# Substitutions in a nanobody against a thioesterase-like protein

A site built largely from β-strands poses a problem of mixed chemistry: polar, charged and aromatic side chains lie side by side, and a binder must cover the nonpolar surfaces while compensating the polar groups for the water it displaces. Here the site belonged to a fluoroacetyl-CoA-specific thioesterase-like domain-containing protein from Eubacteriales, and the binder was a 119-residue nanobody (VHH). All complexes were modeled, and all binding outcomes were predicted from them rather than measured.

Target sequence: MELKKALEEGMSLTIQKKVTIDDAALHYGSGKIQDLFATPRLVALMIEASTQLIDGPLPEGYVSVGHHFEVDHFKPTLVGATVTIEVKISKVVDNRYTLDMNAYDEFGPIGSGQHTRSIVDYKILVKRAQDRERAGK

Starting nanobody: EVQLLESGGGEVQPGGSLRLSCAASGFTLSQSIMSWYRQAPGKQREWVSVIMASGGLVYAESVKGRFTISRDNAKNTLYLQMSSLRAEDTAVYYCAKDKGFKGRAPAYWGQGTLVTVKP

Computed backbone of the complex, before any changes:
Amino acid sequence: MELKKALEEGMSLTIQKKVTIDDAALHYGSGKIQDLFATPRLVALMIEASTQLIDGPLPEGYVSVGHHFEVDHFKPTLVGATVTIEVKISKVVDNRYTLDMNAYDEFGPIGSGQHTRSIVDYKILVKRAQDRERAGK
Amino acid sequence: EVQLLESGGGEVQPGGSLRLSCAASGFTLSQSIMSWYRQAPGKQREWVSVIMASGGLVYAESVKGRFTISRDNAKNTLYLQMSSLRAEDTAVYYCAKDKGFKGRAPAYWGQGTLVTVKP
């Protein structure tokens, strides 16, 4: 596998998203919390930022896949606010990348976490899933 | 050892400007998430602004459009340019460094620099 650009420790990326009703906790739990940014959507945005950083230089046919994710979501954010997320490569071991992640809104830090991804051949990844299904019948 | 030293505080008239500096040592500032916080007399410390390792910027709503966070990587120094200052901006301003991915608050703080906006 040959990268268009080397992926190194310290490389980072920031994304921003205005929180909409589709990102609200109403859709991701008991349904009783209506106008607050949902933790699953924070996780989704952190993964989106991680894939934007890692997958850009990958050759055709290769993707990154997640193996580990941890997050603290420690402040509530209202629908209509803007969330800003930074991911940063903090460790590289062979094809495995560890990302430190931090999230902010207009009132300060709202979350932090760590995520590990590996670069894999997409066709091989899909074949592994298909093989599991066949073996399980 | 991580050290942060703020300077540039002082007295200013309403509508005036100040530039705060934070000299950092013991780490590479451009590889860290760096923040400004402030604490007015009798109040809890509040977040003001952050500059991320990537260069992404976020401001508290109360200061957006008036304050600008920046850094000089060659000098390992963080800045806060304050303009259109108001009496409610009177506070001790702190430079702060995050410790990576864990925790709700920065791990390292400077000693603070006092900004007084005269009534």

Residues are numbered sequentially along each chain, not by an antibody scheme. Each trial made one substitution in the incumbent, the best nanobody up to that point.

## Trial 1: Ser54→Arg

Ser54, in CDR2, hydrogen-bonded to target Ser12, Thr14 and Glu86, partly through backbone atoms, and lay against target Leu13. Its replacement by arginine was predicted to be strongly unfavorable for binding. The variant could not be placed reliably on the target, probably because a long cation could not fit into a close polar network formed around a small hydroxyl.

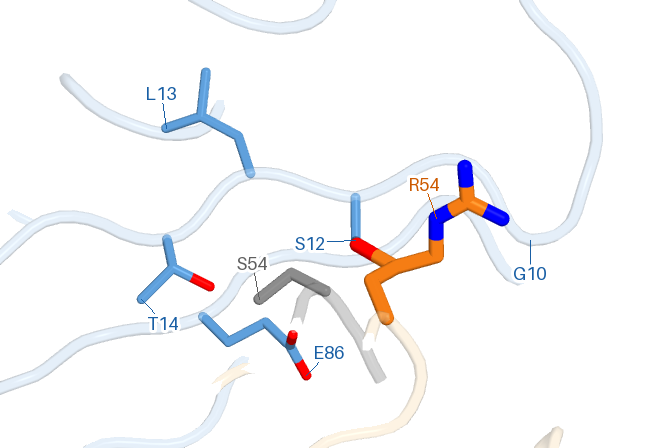
Ser54→Arg, with the old side chain in gray, the new one in orange, and target Gly10, Ser12, Leu13, Thr14 and Glu86 in blue. Each close-up shows one of several predicted models, with close polar atoms joined by dashes; only those that persist from model to model count as bonds in the text.

## Trial 2: Gly56→Leu

Gly56, also in CDR2, only grazed target Thr14. Engineered into the incumbent, leucine greatly loosened predicted binding. No dependable binding mode emerged, suggesting that this position lacked room for a bulky side chain or needed a backbone conformation most accessible to glycine.

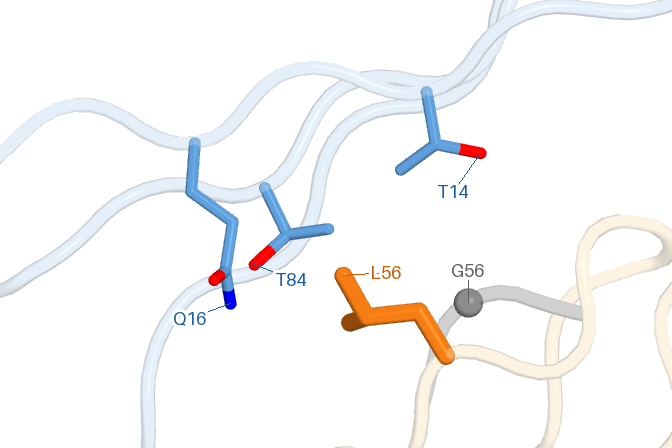
Gly56→Leu with target Thr14, Gln16 and Thr84.

## Trial 3: Leu57→Thr

The next CDR2 residue, Leu57, made marginal contact with target Gln16. Of the incumbent and the threonine variant, neither was predicted to be the better binder, and leucine was retained. Threonine touched the same residue just as lightly, as might be expected at a peripheral position.

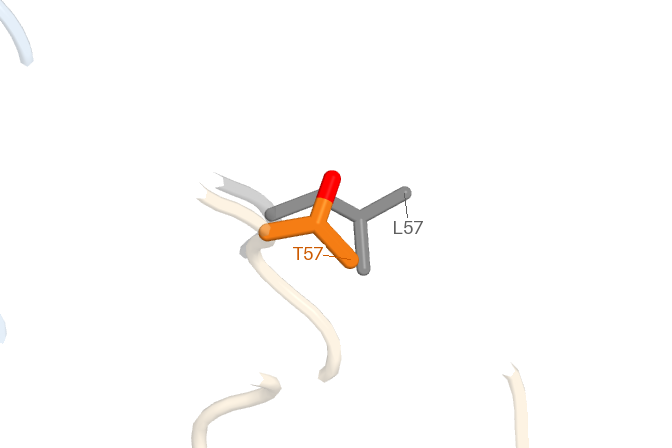
Leu57→Thr, with no target residue near enough to be drawn.

## Trial 4: Lys102→Glu

Lys102, in CDR3, brushed target Glu70 and Ser112. The glutamate variant was expected to bind more weakly than the incumbent. Its placement was uncertain, but the charge reversal would have brought a carboxylate near target Glu70, making repulsion a plausible cause.

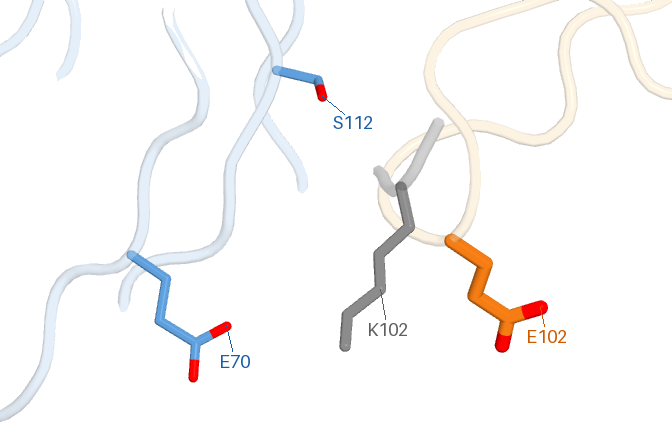
Lys102→Glu with target Glu70 and Ser112.

## Trial 5: Gly56→Asn

Asparagine replaced Gly56, the CDR2 residue in faint contact with target Thr14. The prediction read as a large loss of affinity, and the model gave no trustworthy complex. Because a polar amide fared as poorly as leucine, size or backbone geometry seemed more important than polarity.

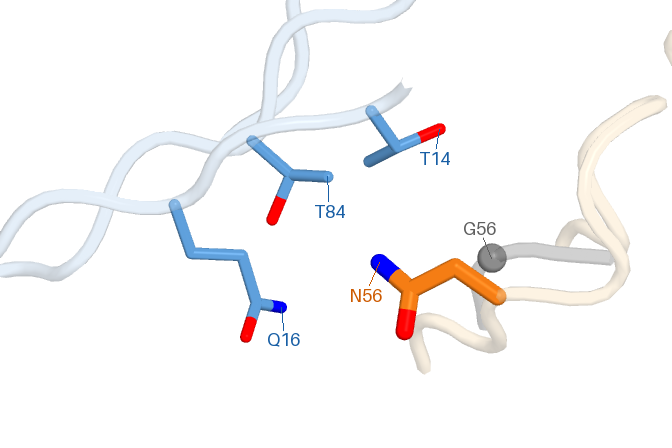
Gly56→Asn with target Thr14, Gln16 and Thr84.

## Trial 6: Lys102→Arg

Arginine replaced Lys102, which lightly touched target Glu70 and Ser112. The variant was flagged as probably indistinguishable from the incumbent in predicted binding, and lysine stayed. Arginine formed a salt bridge with target Glu70, but binder Met52 lost contact with target Thr84, and binder Gly100 lost its backbone hydrogen bond to target Asn102. These changes may have offset one another.

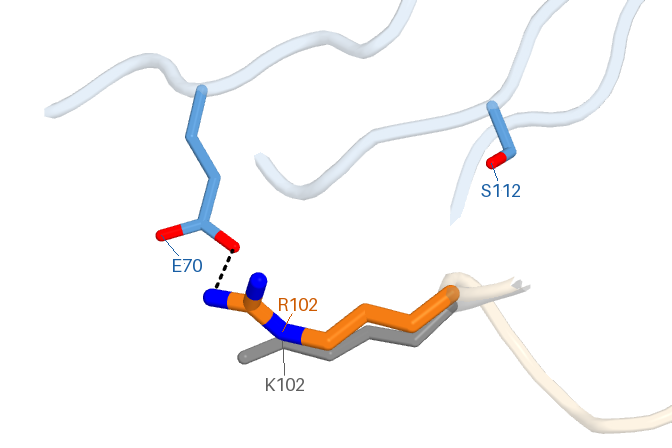
Lys102→Arg with target Glu70 and Ser112.

## Trial 7: Met52→Asn

Met52, in CDR2, rested against target Thr84, Glu86 and Tyr104. Substitution by asparagine was computed to be highly unfavorable for binding. No well-defined complex resulted, and the shorter, polar side chain was presumably unable to cover the surface that methionine had buried.

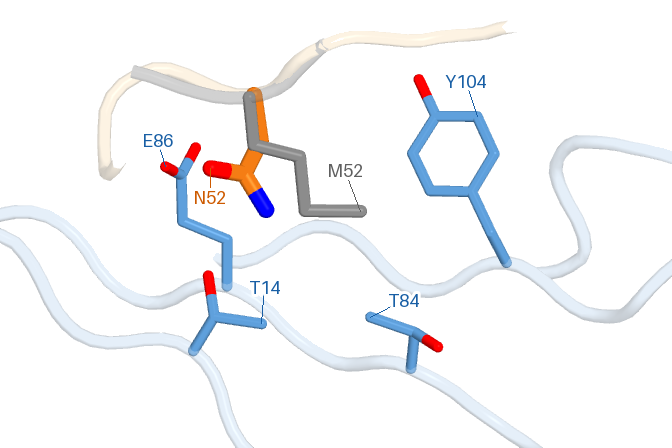
Met52→Asn, superposed on the earlier design's pose, with target Thr14, Thr84, Glu86 and Tyr104.

## Trial 8: Val50→Phe

Val50, in CDR2, sat against target Tyr104. Introduced into the incumbent, phenylalanine sharply weakened modeled binding. The nanobody had no reliable orientation on the target, perhaps because the ring overfilled a space beside the tyrosine that suited valine.

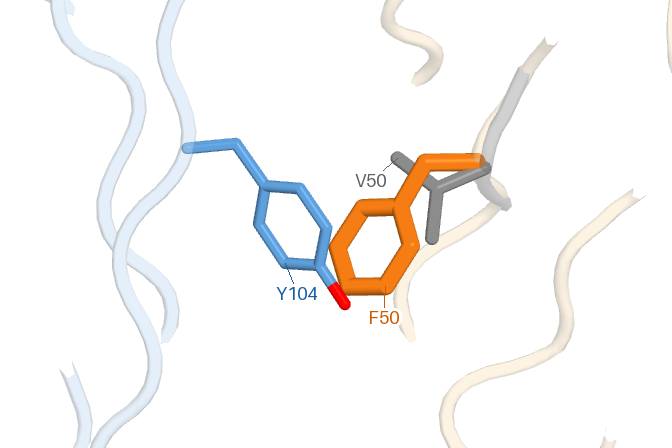
Val50→Phe, superposed on the earlier design's pose, with target Tyr104.

## Trial 9: Met52→Phe

Phenylalanine replaced Met52, which lay across target Thr84, Glu86 and Tyr104. Of the two designs, the better predicted binder was the variant, which became the incumbent. Phe52 met the same target residues, so new partners did not explain the gain. A rigid, flat ring may have covered that surface more effectively than a flexible thioether chain.

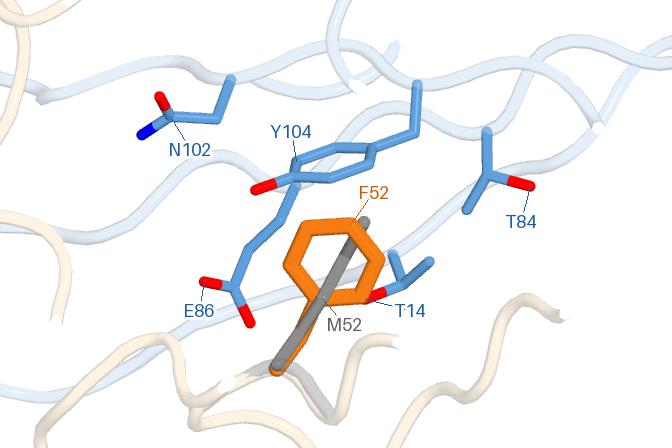
Met52→Phe with target Thr14, Thr84, Glu86, Asn102 and Tyr104.

## Trial 10: Pro106→Glu

Pro106, in CDR3, had no persistent contact with the target. The glutamate variant was expected to bind more strongly than the incumbent and was carried forward.

Glu106 found no lasting partner either, but contacts changed elsewhere. Binder Phe101 settled against target Glu70, Val71 and Ser112, giving up its contact with target Asp100 and its backbone hydrogen bond to target Ser112. Binder Trp47 lost contact with target Pro109. The benefit was probably indirect, with removal of the proline ring letting CDR3 reseat.

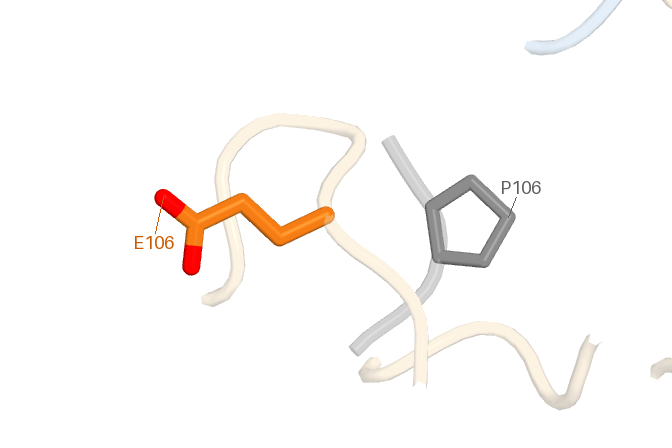
Pro106→Glu, with the earlier binder superposed on the variant's pose and no target residue near enough to be drawn.

## Trial 11: Lys102→Asn

In this incumbent, Lys102 formed a salt bridge with target Glu70. The modeling of asparagine here pointed to a large drop in affinity. The new side chain made no sustained target contact, and the nanobody adopted a different pose. Together with the glutamate and arginine results, this suggested a need for a long, positively charged residue.

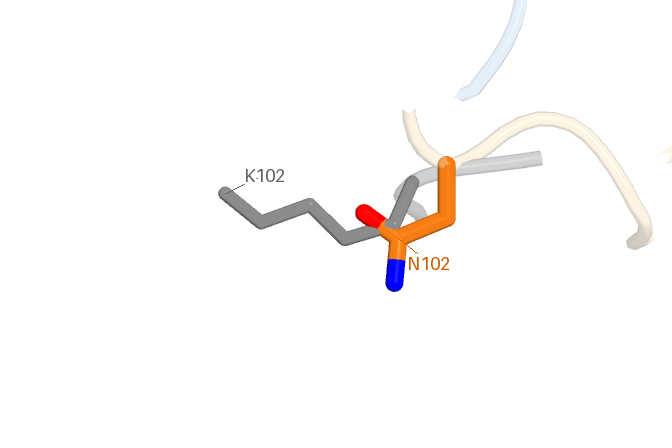
Lys102→Asn, with the earlier binder superposed on the variant's pose and no target residue within drawing range.

## Trial 12: Arg104→Val

Valine replaced Arg104, a CDR3 residue that at this stage only skimmed target Asp72. The prediction flagged the variant as a much looser binder than the incumbent. Valine did not engage the target steadily, and binder Ile33, Phe101 and Ala105 lost their contacts with target Tyr104, Val71 and Phe74, respectively. Removing a cation near an aspartate, or placing a β-branched residue in the loop, may have unsettled the wider interface.

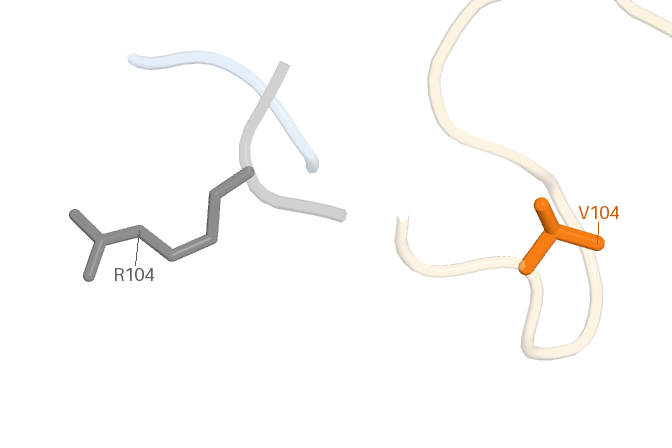
Arg104→Val, with the earlier binder superposed on the variant's pose and no target residue close enough to show.

## Trial 13: Gly100→Gln

Gly100, in CDR3, made glancing contact with target Asn102 and Ser112. Glutamine at this position was predicted to be very unfavorable for binding. It had no stable partner on the target; binder Ala105 lost contact with target Phe74, while binder Trp47 regained target Pro109. These modest changes did not explain so large a penalty, which may have reflected the loop's reliance on a flexible glycine backbone.

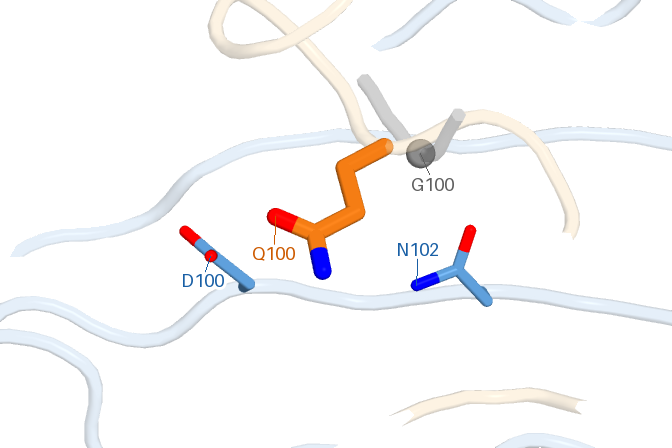
Gly100→Gln with target Asp100 and Asn102.

## Trial 14: Gly56→Ser

Serine replaced Gly56, still just within reach of target Thr14. Built into the incumbent, the substitution loosened predicted binding.

Ser56 hydrogen-bonded to target Glu86 in a shifted pose. Binder Ile33 moved from target Asn102 and Tyr104 to target Phe74 and Pro109, binder Tyr37 gained a hydrogen bond to target Lys75, and binder Gln31 lost its backbone hydrogen bond to target Lys88. Even a small side chain thus appeared to disturb the original fit, and the new bonds apparently did not compensate.

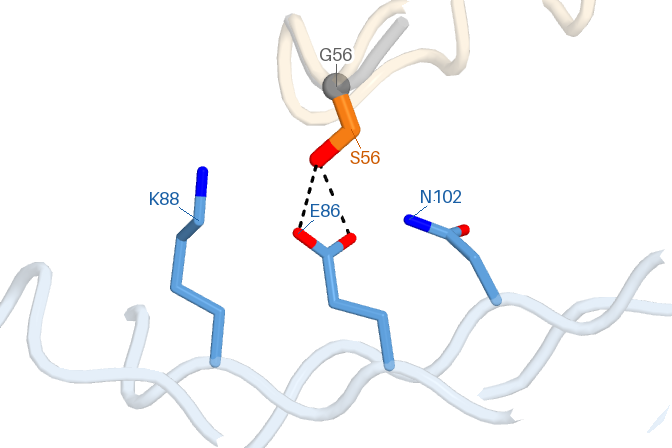
Gly56→Ser, with the earlier binder superposed on the variant's pose, beside target Glu86, Lys88 and Asn102.

## Trial 15: Ser35→Tyr

Ser35, in CDR1, made slight contact with target Tyr104. Of the incumbent and the tyrosine variant, the better predicted binder was by far the incumbent. The variant yielded no credible arrangement on the target. As with Val50→Phe, an added ring probably crowded the target tyrosine.

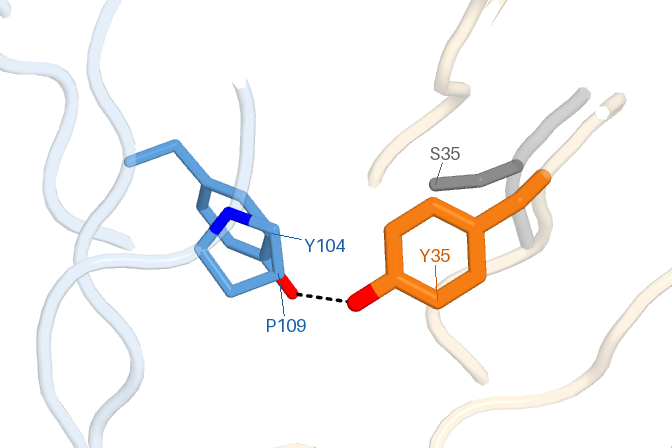
Ser35→Tyr with target Tyr104 and Pro109.

## Trial 16: Ala105→Gly

Ala105, in CDR3, leaned on target Phe74. The glycine variant was expected to show stronger binding than the incumbent and replaced it. Gly105 only brushed target Phe74 and Pro109, but binder Arg104 now lay against that phenylalanine. Deleting the methyl group may have given the loop the room or flexibility to seat the arginine.

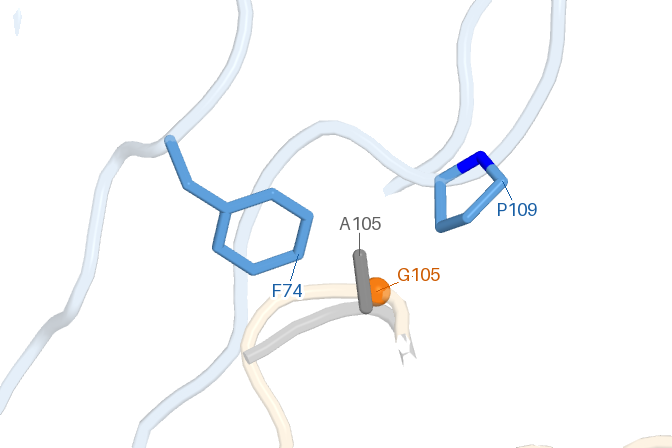
Ala105→Gly with target Phe74 and Pro109.

## Trial 17: Phe52→Thr

Threonine replaced Phe52, which covered target Thr84, Glu86 and Tyr104. The computed result read as a severe loss of affinity, and no binding mode could be assigned with confidence. Like asparagine, threonine was probably too short and polar for a surface that accepted methionine and preferred phenylalanine.

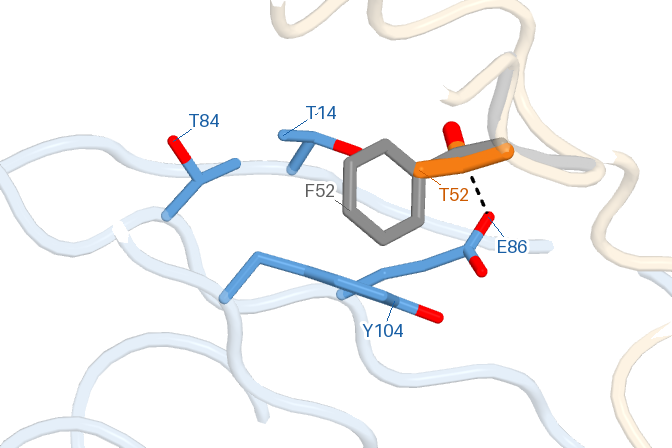
Phe52→Thr with target Thr14, Thr84, Glu86 and Tyr104.

## Trial 18: Lys102→Asn

Asparagine again replaced Lys102, now in the Gly105 background, where the lysine still paired with target Glu70. The variant was flagged as far weaker than the incumbent in predicted binding. Asparagine again held no steady contact and the pose changed, supporting the inference that the salt bridge helped position CDR3.

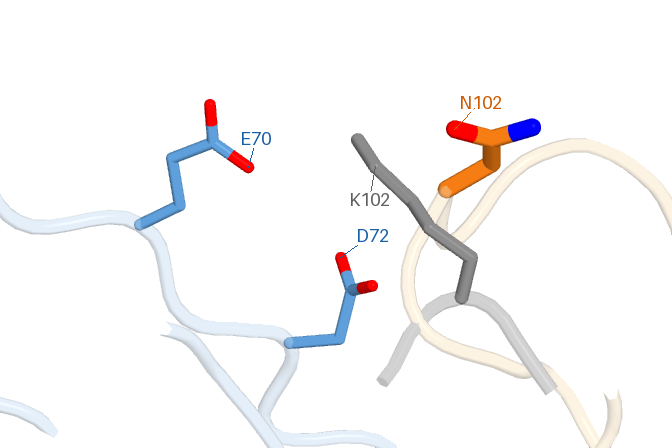
Lys102→Asn with target Glu70 and Asp72.

## Met52→Phe, Ala105→Gly and Pro106→Glu together

The best design overall was that of trial 16. It carried these three substitutions, had a confidently modeled interface, and ranked far above the starting nanobody in predicted binding.

Final nanobody: EVQLLESGGGEVQPGGSLRLSCAASGFTLSQSIMSWYRQAPGKQREWVSVIFASGGLVYAESVKGRFTISRDNAKNTLYLQMSSLRAEDTAVYYCAKDKGFKGRGEAYWGQGTLVTVKP

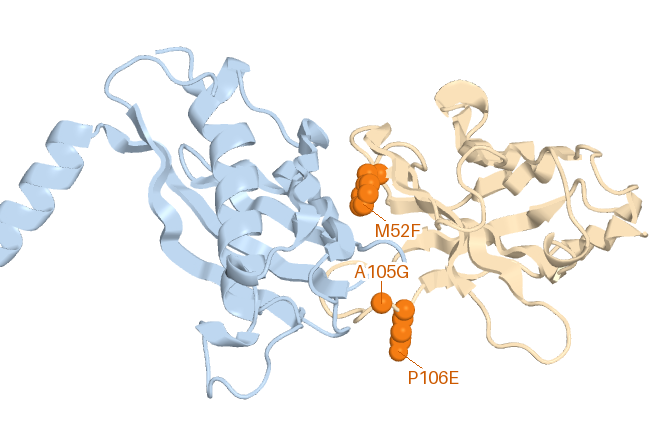
The whole final complex, with the target in pale blue, the binder in pale orange, and side chains that differ from the start as orange spheres.

The predictions favored a closely fitted, largely nonpolar surface around target Tyr104. Binder Ile33, Trp47, Val50 and Phe52 supplied it, with Asp98 hydrogen-bonding to the tyrosine and Val58 covering target Thr84. Binder position 52 called for a large hydrophobic side chain, best met by phenylalanine among those tried, whereas positions 35 and 50 favored their compact residues. At the polar patch, the models favored the small hydroxyl of binder Ser54 beside target Thr14 and Glu86, together with glycine at binder position 56.

In CDR3, the favored arrangement laid Phe101 across target Glu70, Ser112, Gly113 and Gln114. Long cations met the target's acids, with lysine or arginine at position 102 facing target Glu70, and Arg104 pairing with target Asp72 while resting on target Phe74. Glycine was preferred at binder positions 100 and 105, and glutamate over proline at 106, probably for their effects on loop shape.

In the binder, the predictions argued against aromatic bulk at 35 or 50, short polar residues at 52, arginine at 54, replacing the glycines at 56 or 100, and removing the positive charge at 102 or 104.